Designing a helical minibinder against a fungal Barwin domain

A proline stands out at this site, set in a loop among a leucine, a glycine and two cysteines. It belongs to a Barwin domain-containing protein from Agaricomycetes, which was the target for a 72-residue minibinder. All the structures and binding outcomes here were computed from models of the complex, and none was measured.

Target sequence: MFKFVPSVVAATLALSTVVSAKPIPASLVARDFQGQGTFYYQGGAFGACGQVHQDSDFIIALPESQYNGGSHCGQSVTITDQSTGNTQTATVADLCPGCSGDSIDMSVGLFTSFAAESVGVIPVSWNYN

Starting binder: SLLEMLDEIREEIYEEIKAVREDILERIQRLAENGGDDEEEKEEIRRKREELNELRGEYYMVLFLKEIVEQQ

In silico complex, binder last:
Amino acid sequence: MFKFVPSVVAATLALSTVVSAKPIPASLVARDFQGQGTFYYQGGAFGACGQVHQDSDFIIALPESQYNGGSHCGQSVTITDQSTGNTQTATVADLCPGCSGDSIDMSVGLFTSFAAESVGVIPVSWNYN
Amino acid sequence: SLLEMLDEIREEIYEEIKAVREDILERIQRLAENGGDDEEEKEEIRRKREELNELRGEYYMVLFLKEIVEQQ
């Protein structure tokens, strides 16, 4: 079994335990996700999480890297506009198939709480609550 | 198989979504460089966002259909 074999896996685990003897910086363990914040119109349409929302609702669509089959649907998130420091909370309600990395798509109501529609994209950090 | 056909359709829609989204972001960048003063570009961005919304609806429908087929 893997626990009795001194393999590459066992050596990797030994290196991990040696590294863990030093304090891990909080910024490496508890770091927020970072990316672009864009917006979309929900328009009362069926969302990927299976609910209908209005453009005025505070919701986000997750990138595919975070969506994980909808496991975060209904979960609260905190979003910071990195250009201003302003924060908002929102609910995961959708999937953004074209969002790269950890970028998120916001309902227009949520986005406009941060910036005018004409701005189109803001730098964000965010995490689940 | 039906799941394979649905997944091929999903992938085609995904690539279209990605292309439209990239186009929107490029146009936003150009608009910002022009001081936000190009009304034709604003109108084109609006039309592209509508197109993107329709494509997302199609994508979600395909995901839903795949789920139904997988549960049978």

The starting binder met the target with two helices. On helix 1, Tyr14 and Ile17 lay against that proline, target Pro97, while Arg21 reached target Thr38 and Asp105, and Ile28 rested on target Gly120. Helix 2 contributed Arg49, Asn53, Arg56, Tyr59 and Tyr60. All mutations were in the binder, and each mutant was made from and compared with the best design up to that point, which I call the working design.

Y60E appeared highly detrimental to predicted binding. Binder Tyr60 had packed against target Gly47, Ala48, Asp94 and Leu95, with hydrogen bonds to Asp94 and the Leu95 backbone. With glutamate there, the binder could not be placed with confidence. A likely reason was the negative charge brought up against target Asp94, in an otherwise fairly nonpolar patch.

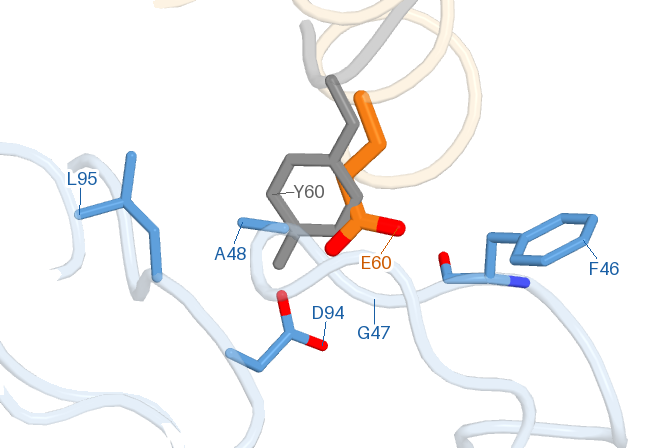
Y60E beside target Ala48, Asp94 and Leu95, with the old side chain in gray, the new one in orange and target residues in blue. In every panel, a dashed line is a polar contact in that particular model; the description keeps to bonds found in a majority of the models.

The thing to know about R49N+R56W+Y60L is that it left the predicted interaction about where it was. The binder shifted, with Asn49 hydrogen-bonding to the backbone of target Tyr41 and Leu60 touching target Phe46 and Ala48. Binder Trp56 gave up arginine's salt bridge to target Asp105 and lay on target Ala48, Leu95 and Pro97. Gains and losses may have cancelled, and the starting design was kept.

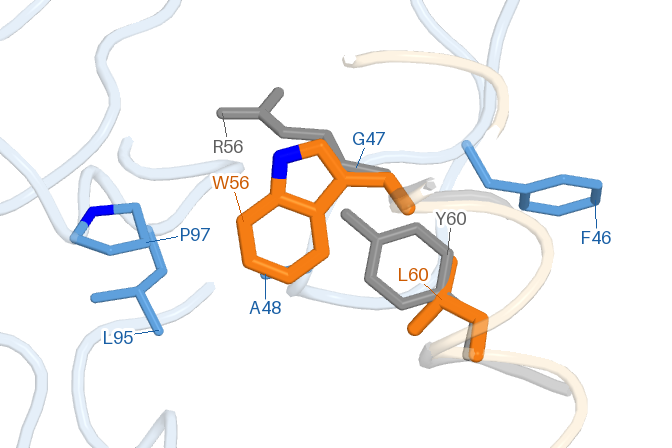
Y60L+R56W near target Phe46, Ala48, Leu95 and Pro97, with the old binder laid onto the new pose.

By the model's reckoning, the Y59H mutant was a weaker binder than the working design. Binder Tyr59 had hydrogen-bonded to target Glu64 while covering target Leu95 and Pro97. Histidine kept only the Pro97 contact, and neighboring binder Tyr60 lost its hold on Leu95 too. The smaller ring probably could not span both the nonpolar patch and the acid.

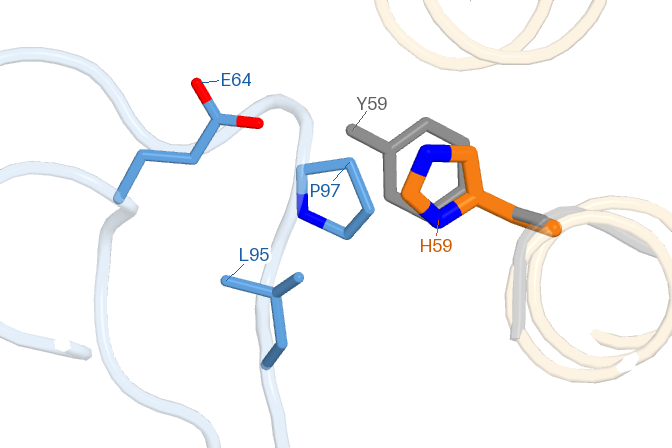
Y59H with target Glu64, Leu95 and Pro97.

With Y14E+R21E+L63Q, predicted engagement of the target fell sharply, and no reliable complex emerged. Binder Tyr14 had covered target Pro97, Arg21 had paired with target Asp105, and Leu63 on helix 2 had only grazed target Leu95. Reversing the charge opposite Asp105 was an obvious suspect, but the three mutations could not be judged separately.

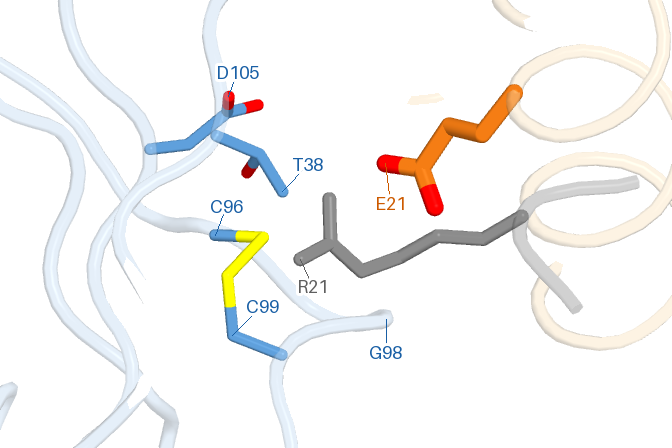
R21E among target Thr38, Gly98, Cys99 and Asp105.

As a variant of the working design, Y60L alone was predicted to be a much stronger binder. Leucine kept the packing on target Ala48 and Leu95 while giving up tyrosine's hydrogen bonds to target Asp94 and the Leu95 backbone. An aliphatic side chain may have fitted this patch more easily than the rigid ring, whose hydrogen bonds might not have repaid the cost of shedding water. This mutant became the working design.

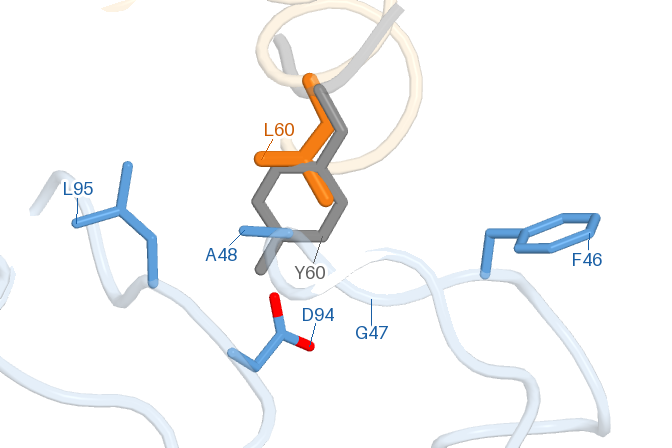
Y60L beside target Gly47, Ala48, Asp94 and Leu95.

R21K appeared very damaging to modelled binding. Binder Arg21 had hydrogen-bonded to target Thr38 and the Gly98 backbone, packed on Gly98 and Cys99, and formed a salt bridge with Asp105. Lysine kept much of this, including the salt bridge, but lost the backbone hydrogen bond and the Cys99 contact. Charge alone seemed insufficient, perhaps because arginine's flat guanidinium group could bridge more widely spaced partners.

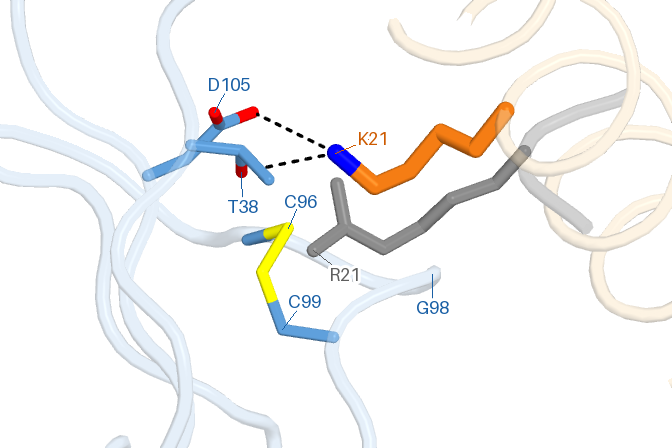
R21K with target Thr38, Gly98, Cys99 and Asp105.

The main point about R21Q is that it greatly weakened the predicted interaction. Glutamine only brushed target Thr38 and Gly98, with none of arginine's hydrogen bonds and no salt bridge to target Asp105. It was presumably too short, as well as uncharged, to serve this polar cluster.

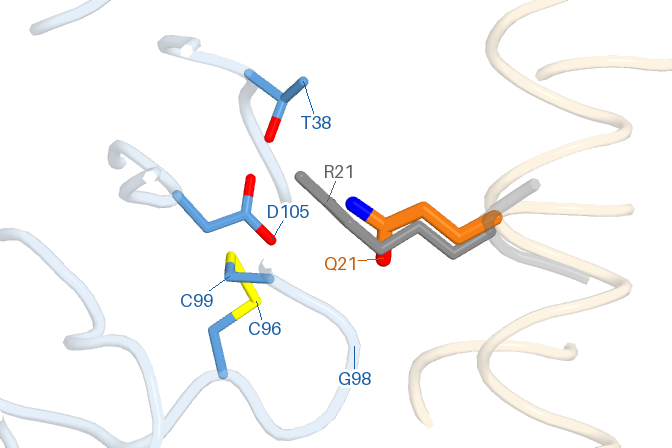
R21Q with target Thr38, Gly98, Cys99 and Asp105.

The model rated I17V+R49S+R56Y a far weaker binder than the working design. In a shifted pose, binder Val17 lost isoleucine's contact with target Pro97, and Ser49 touched target Tyr41 in place of Phe39. Binder Arg56 had been forming salt bridges with target Asp94 and Asp105, whereas tyrosine offered packing and a neutral hydrogen bond to Asp105. Losing that charge pairing may have mattered, though no single mutation could be blamed.

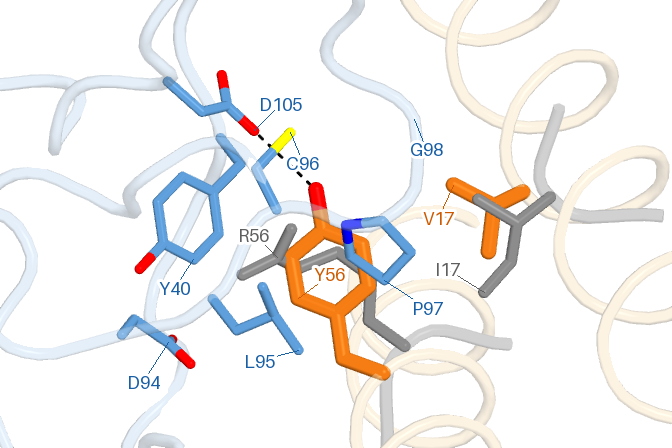
R56Y+I17V near target Tyr40, Asp94, Pro97 and Asp105.

Computed engagement of the target by the R56I mutant dropped steeply, leaving no trustworthy pose. Besides its salt bridges, binder Arg56 had packed on target Tyr40 and Pro97 and hydrogen-bonded to the backbone of target Leu95. A short, branched hydrocarbon could replace none of the polar contacts, which suggested that this acidic region favored a long, positive side chain.

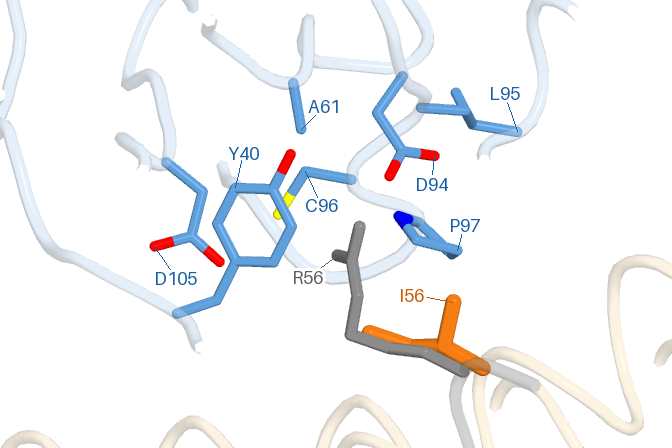
R56I among target Tyr40, Asp94, Leu95, Pro97 and Asp105.

Set against the working design, L31H+R49P+L60Y was a weaker binder in the prediction. Binder His31 made no lasting contact where leucine had skimmed target Ser118. Binder Pro49 touched target Tyr41 but lost the hydrogen bond to the target Phe39 backbone, and proline tends to strain a helix. Binder Tyr60 regained its old hydrogen bonds, while Arg21 slipped off target Gly98 and Cys99. The result agreed with the earlier preference for leucine over tyrosine, without isolating it.

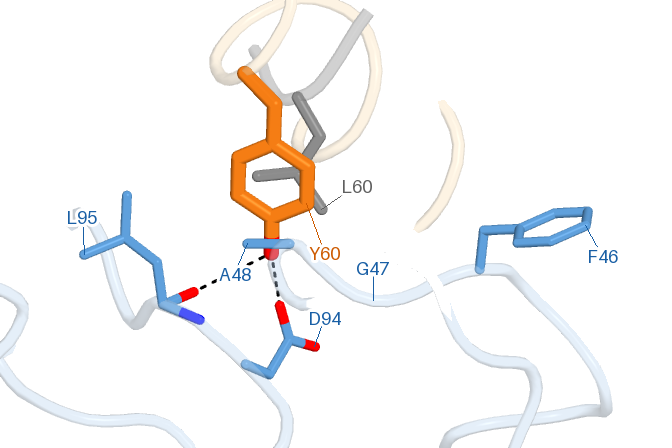
L60Y beside target Gly47, Ala48, Asp94 and Leu95.

D7E+L25M+R49S appeared beneficial to predicted binding. On helix 1, binder position 7 had no steady contact either way, but Met25 reached target Val121 where leucine had only grazed target Gln36 and Thr38. Binder Ser49 traded arginine's backbone hydrogen bond and packing at target Phe39 for the same kinds of contact at Tyr41. Binder Ile28 also gained target Phe39 and Ser118, and binder Ala32 met Ser118, although Arg21 and Arg56 shed some contacts. Closer seating of this end of helix 1 may have explained the gain. All three mutations were carried forward, with the credit undivided.

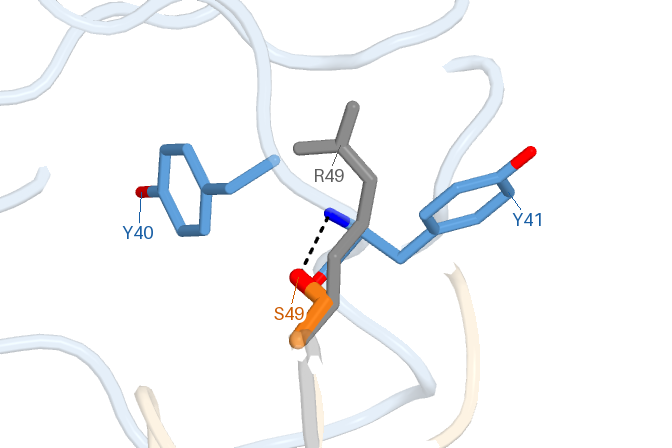
R49S near target Tyr40 and Tyr41, with the old binder laid onto the new pose.

The thing to know about S49H is that it weakened the modelled interaction. Histidine packed on target Tyr40 and Tyr41 but lost serine's hydrogen bond to the Tyr41 backbone. The extra ring contact apparently did not make up for a small polar group placed close to the main chain.

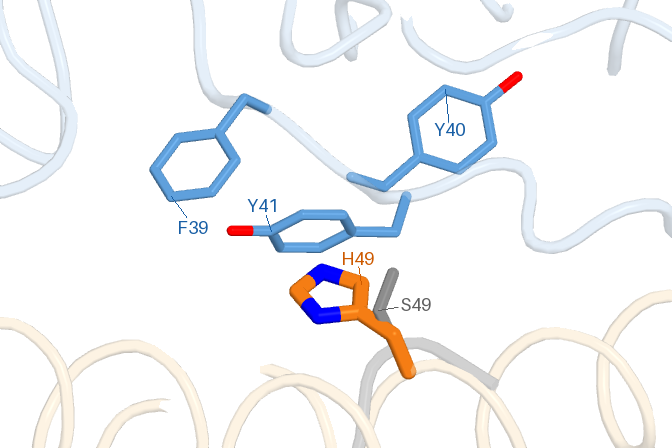
S49H with target Phe39, Tyr40 and Tyr41.

By the model's estimate, K42Y bound less well than the working design. Neither lysine nor tyrosine at this helix 2 position held a steady contact with the target, so direct contacts did not explain the result. There were changes elsewhere, including loss of the hydrogen bond from binder Ser49 to target Tyr41.

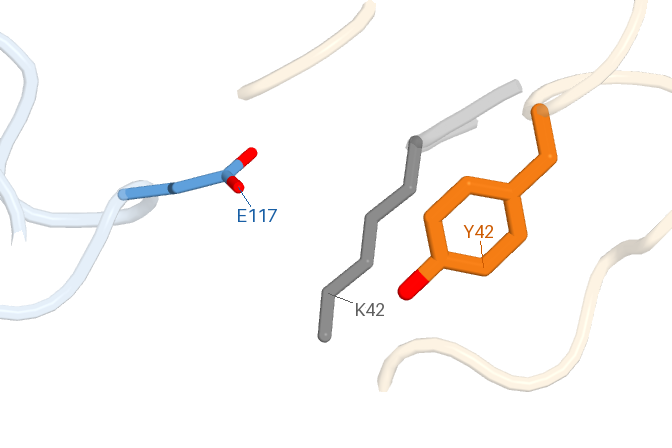
K42Y shown with target Glu117.

With I28R, predicted engagement of the target waned. Binder Ile28 had nestled against target Phe39, Ser118 and Gly120. Arginine kept only Phe39, adding a hydrogen bond to its backbone, while binder Leu31 came away from target Ser118 and Ser49 lost its bond to target Tyr41. A compact nonpolar side chain seemed to let the surrounding residues sit closer.

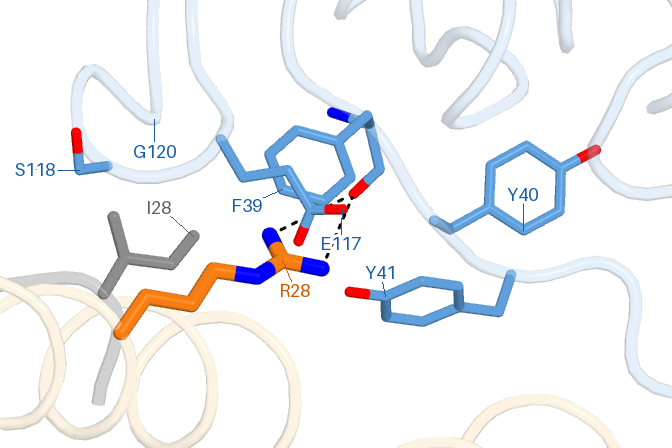
I28R among target Phe39, Tyr41, Ser118 and Gly120.

As a variant of the working design, I28V+R46T+Y59Q was computed to be a far weaker binder, with no dependable placement on the target. The mutations shortened binder Ile28, removed the Arg46 that had leaned on target Tyr41, and took the Tyr59 ring away from target Glu64, Leu95 and Pro97. Thinning several parts of the interface at once was probably too much, but their shares were unknown.

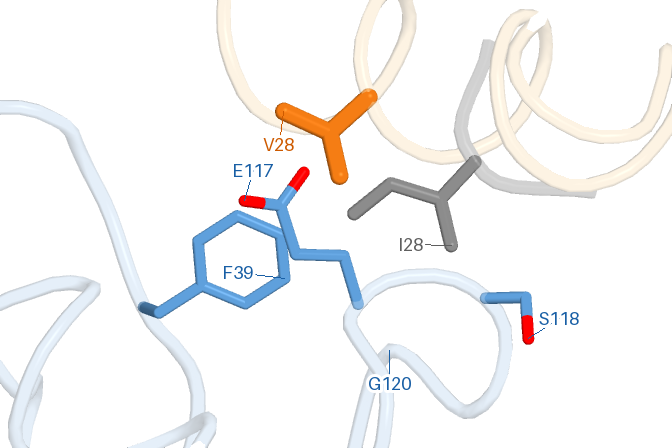
I28V with target Phe39, Glu117, Ser118 and Gly120.

Y59L appeared severely detrimental in the model, which could no longer settle on a bound arrangement. Leucine was nonpolar enough for target Leu95 and Pro97, but lacked tyrosine's flat ring and its hydroxyl for target Glu64. Together with the histidine result, this suggested that binder position 59 needed tyrosine's combination of reach, aromatic surface and polar tip.

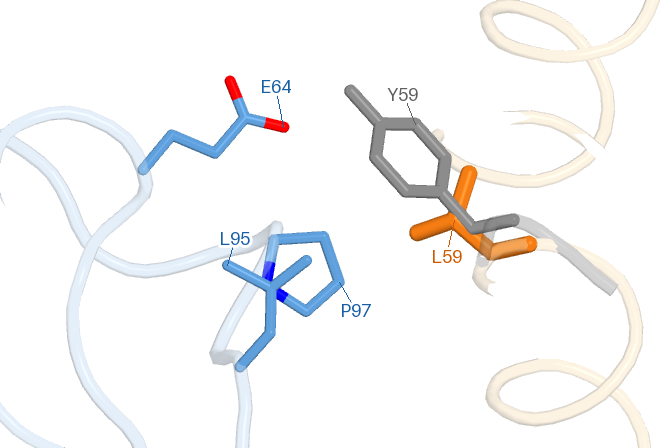
Y59L with target Glu64, Leu95 and Pro97.

The upshot of N53D+L60V+L63M was a much weaker predicted interaction. Binder Asn53 had hydrogen-bonded to the backbones of target Tyr41 and Gln42. Aspartate bonded to the target Gly43 backbone instead and brought its charge close to target Asp94. Binder Val60 and Met63 both gained packing on target Leu95, so added contact did not rescue the mutant. Repulsion and the loss of asparagine's amide donor were plausible causes, although N53D was never tested alone.

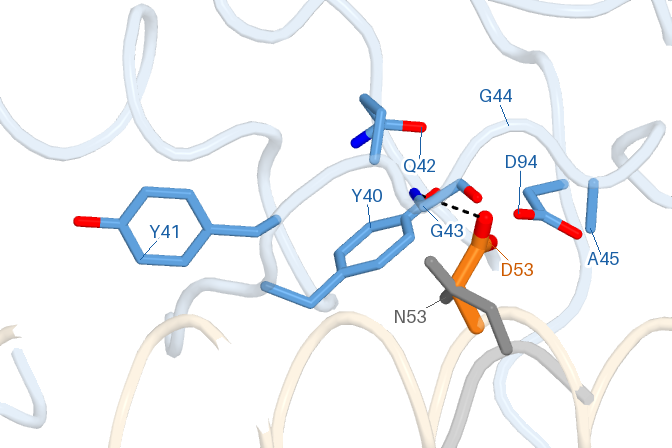
N53D near target Tyr41, Gln42, Gly43 and Asp94.

By the model's reckoning, L60R was about as good a binder as the working design. Arginine kept leucine's contact with target Ala48 and added a hydrogen bond to the target Phe46 backbone and a salt bridge with Asp94. Its aliphatic stem may have stood in for leucine, with the polar gains offset by the cost of desolvating and ordering a long side chain. Binder Leu60 stayed.

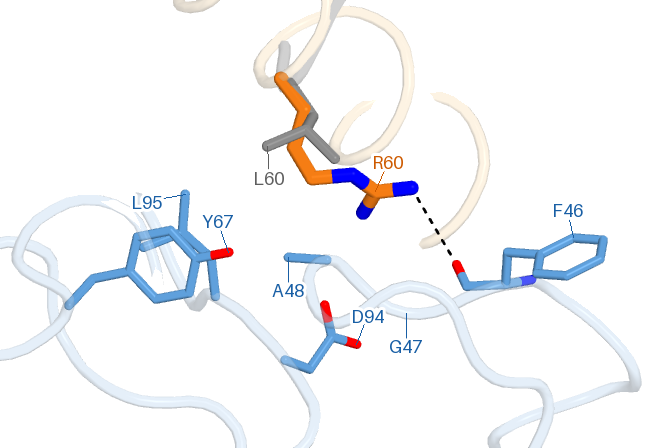
L60R beside target Phe46, Ala48, Asp94 and Leu95.

Modelled engagement of the target by the Y14V mutant declined. Valine still touched target Pro97, but further along helix 1, binder Met25, Ile28 and Leu31 lost target Val121, Gly120 and Ser118, respectively. A new salt bridge from binder Arg10 to target Glu64 did not compensate. The larger tyrosine may have helped set the angle of the whole helix.

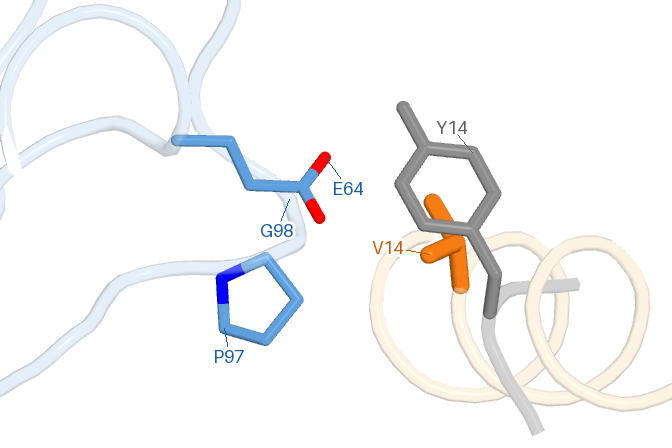
Y14V with target Glu64, Pro97 and Gly98.

The best design overall was the starting binder with D7E+L25M+R49S+Y60L. It was predicted to bind far better than the start, and its interface was modelled with confidence.

Final binder: SLLEMLEEIREEIYEEIKAVREDIMERIQRLAENGGDDEEEKEEIRRKSEELNELRGEYLMVLFLKEIVEQQ

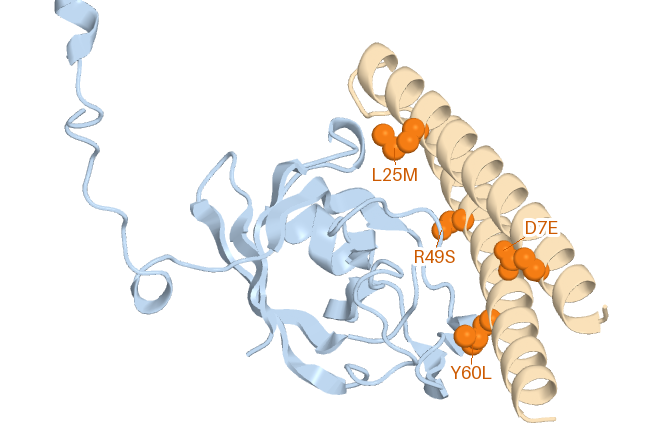
The whole final complex, with the target in pale blue, the binder in pale orange and the side chains that differ from the start as orange spheres.

For this target, the predictions favored a binder that surrounded the Pro97 loop with nonpolar surface and answered the acids beside it. The clearest preferences on the binder were Arg21 for target Thr38 and the Gly98 backbone, Arg56 for target Asp105, and Tyr59 for target Glu64, Leu95 and Pro97. Tryptophan at 56 was tolerated only in a shifted pose and in company that included the favorable Y60L. Binder Tyr14 and Ile17 completed the cover over the proline, and at position 60 leucine did better than tyrosine against target Ala48, with arginine about equal to leucine.

Further along, the predictions favored a compact hydrophobic residue at binder position 28 and neutral polar side chains, Ser49 and Asn53, facing the backbone around target Tyr41. Binder Met25 against target Val121 belonged to the same arrangement, though its own contribution was not isolated. They argued against acidic residues near target Asp94 or Asp105, smaller replacements for binder Tyr14 and Tyr59, and even a substitution as mild as lysine for binder Arg21.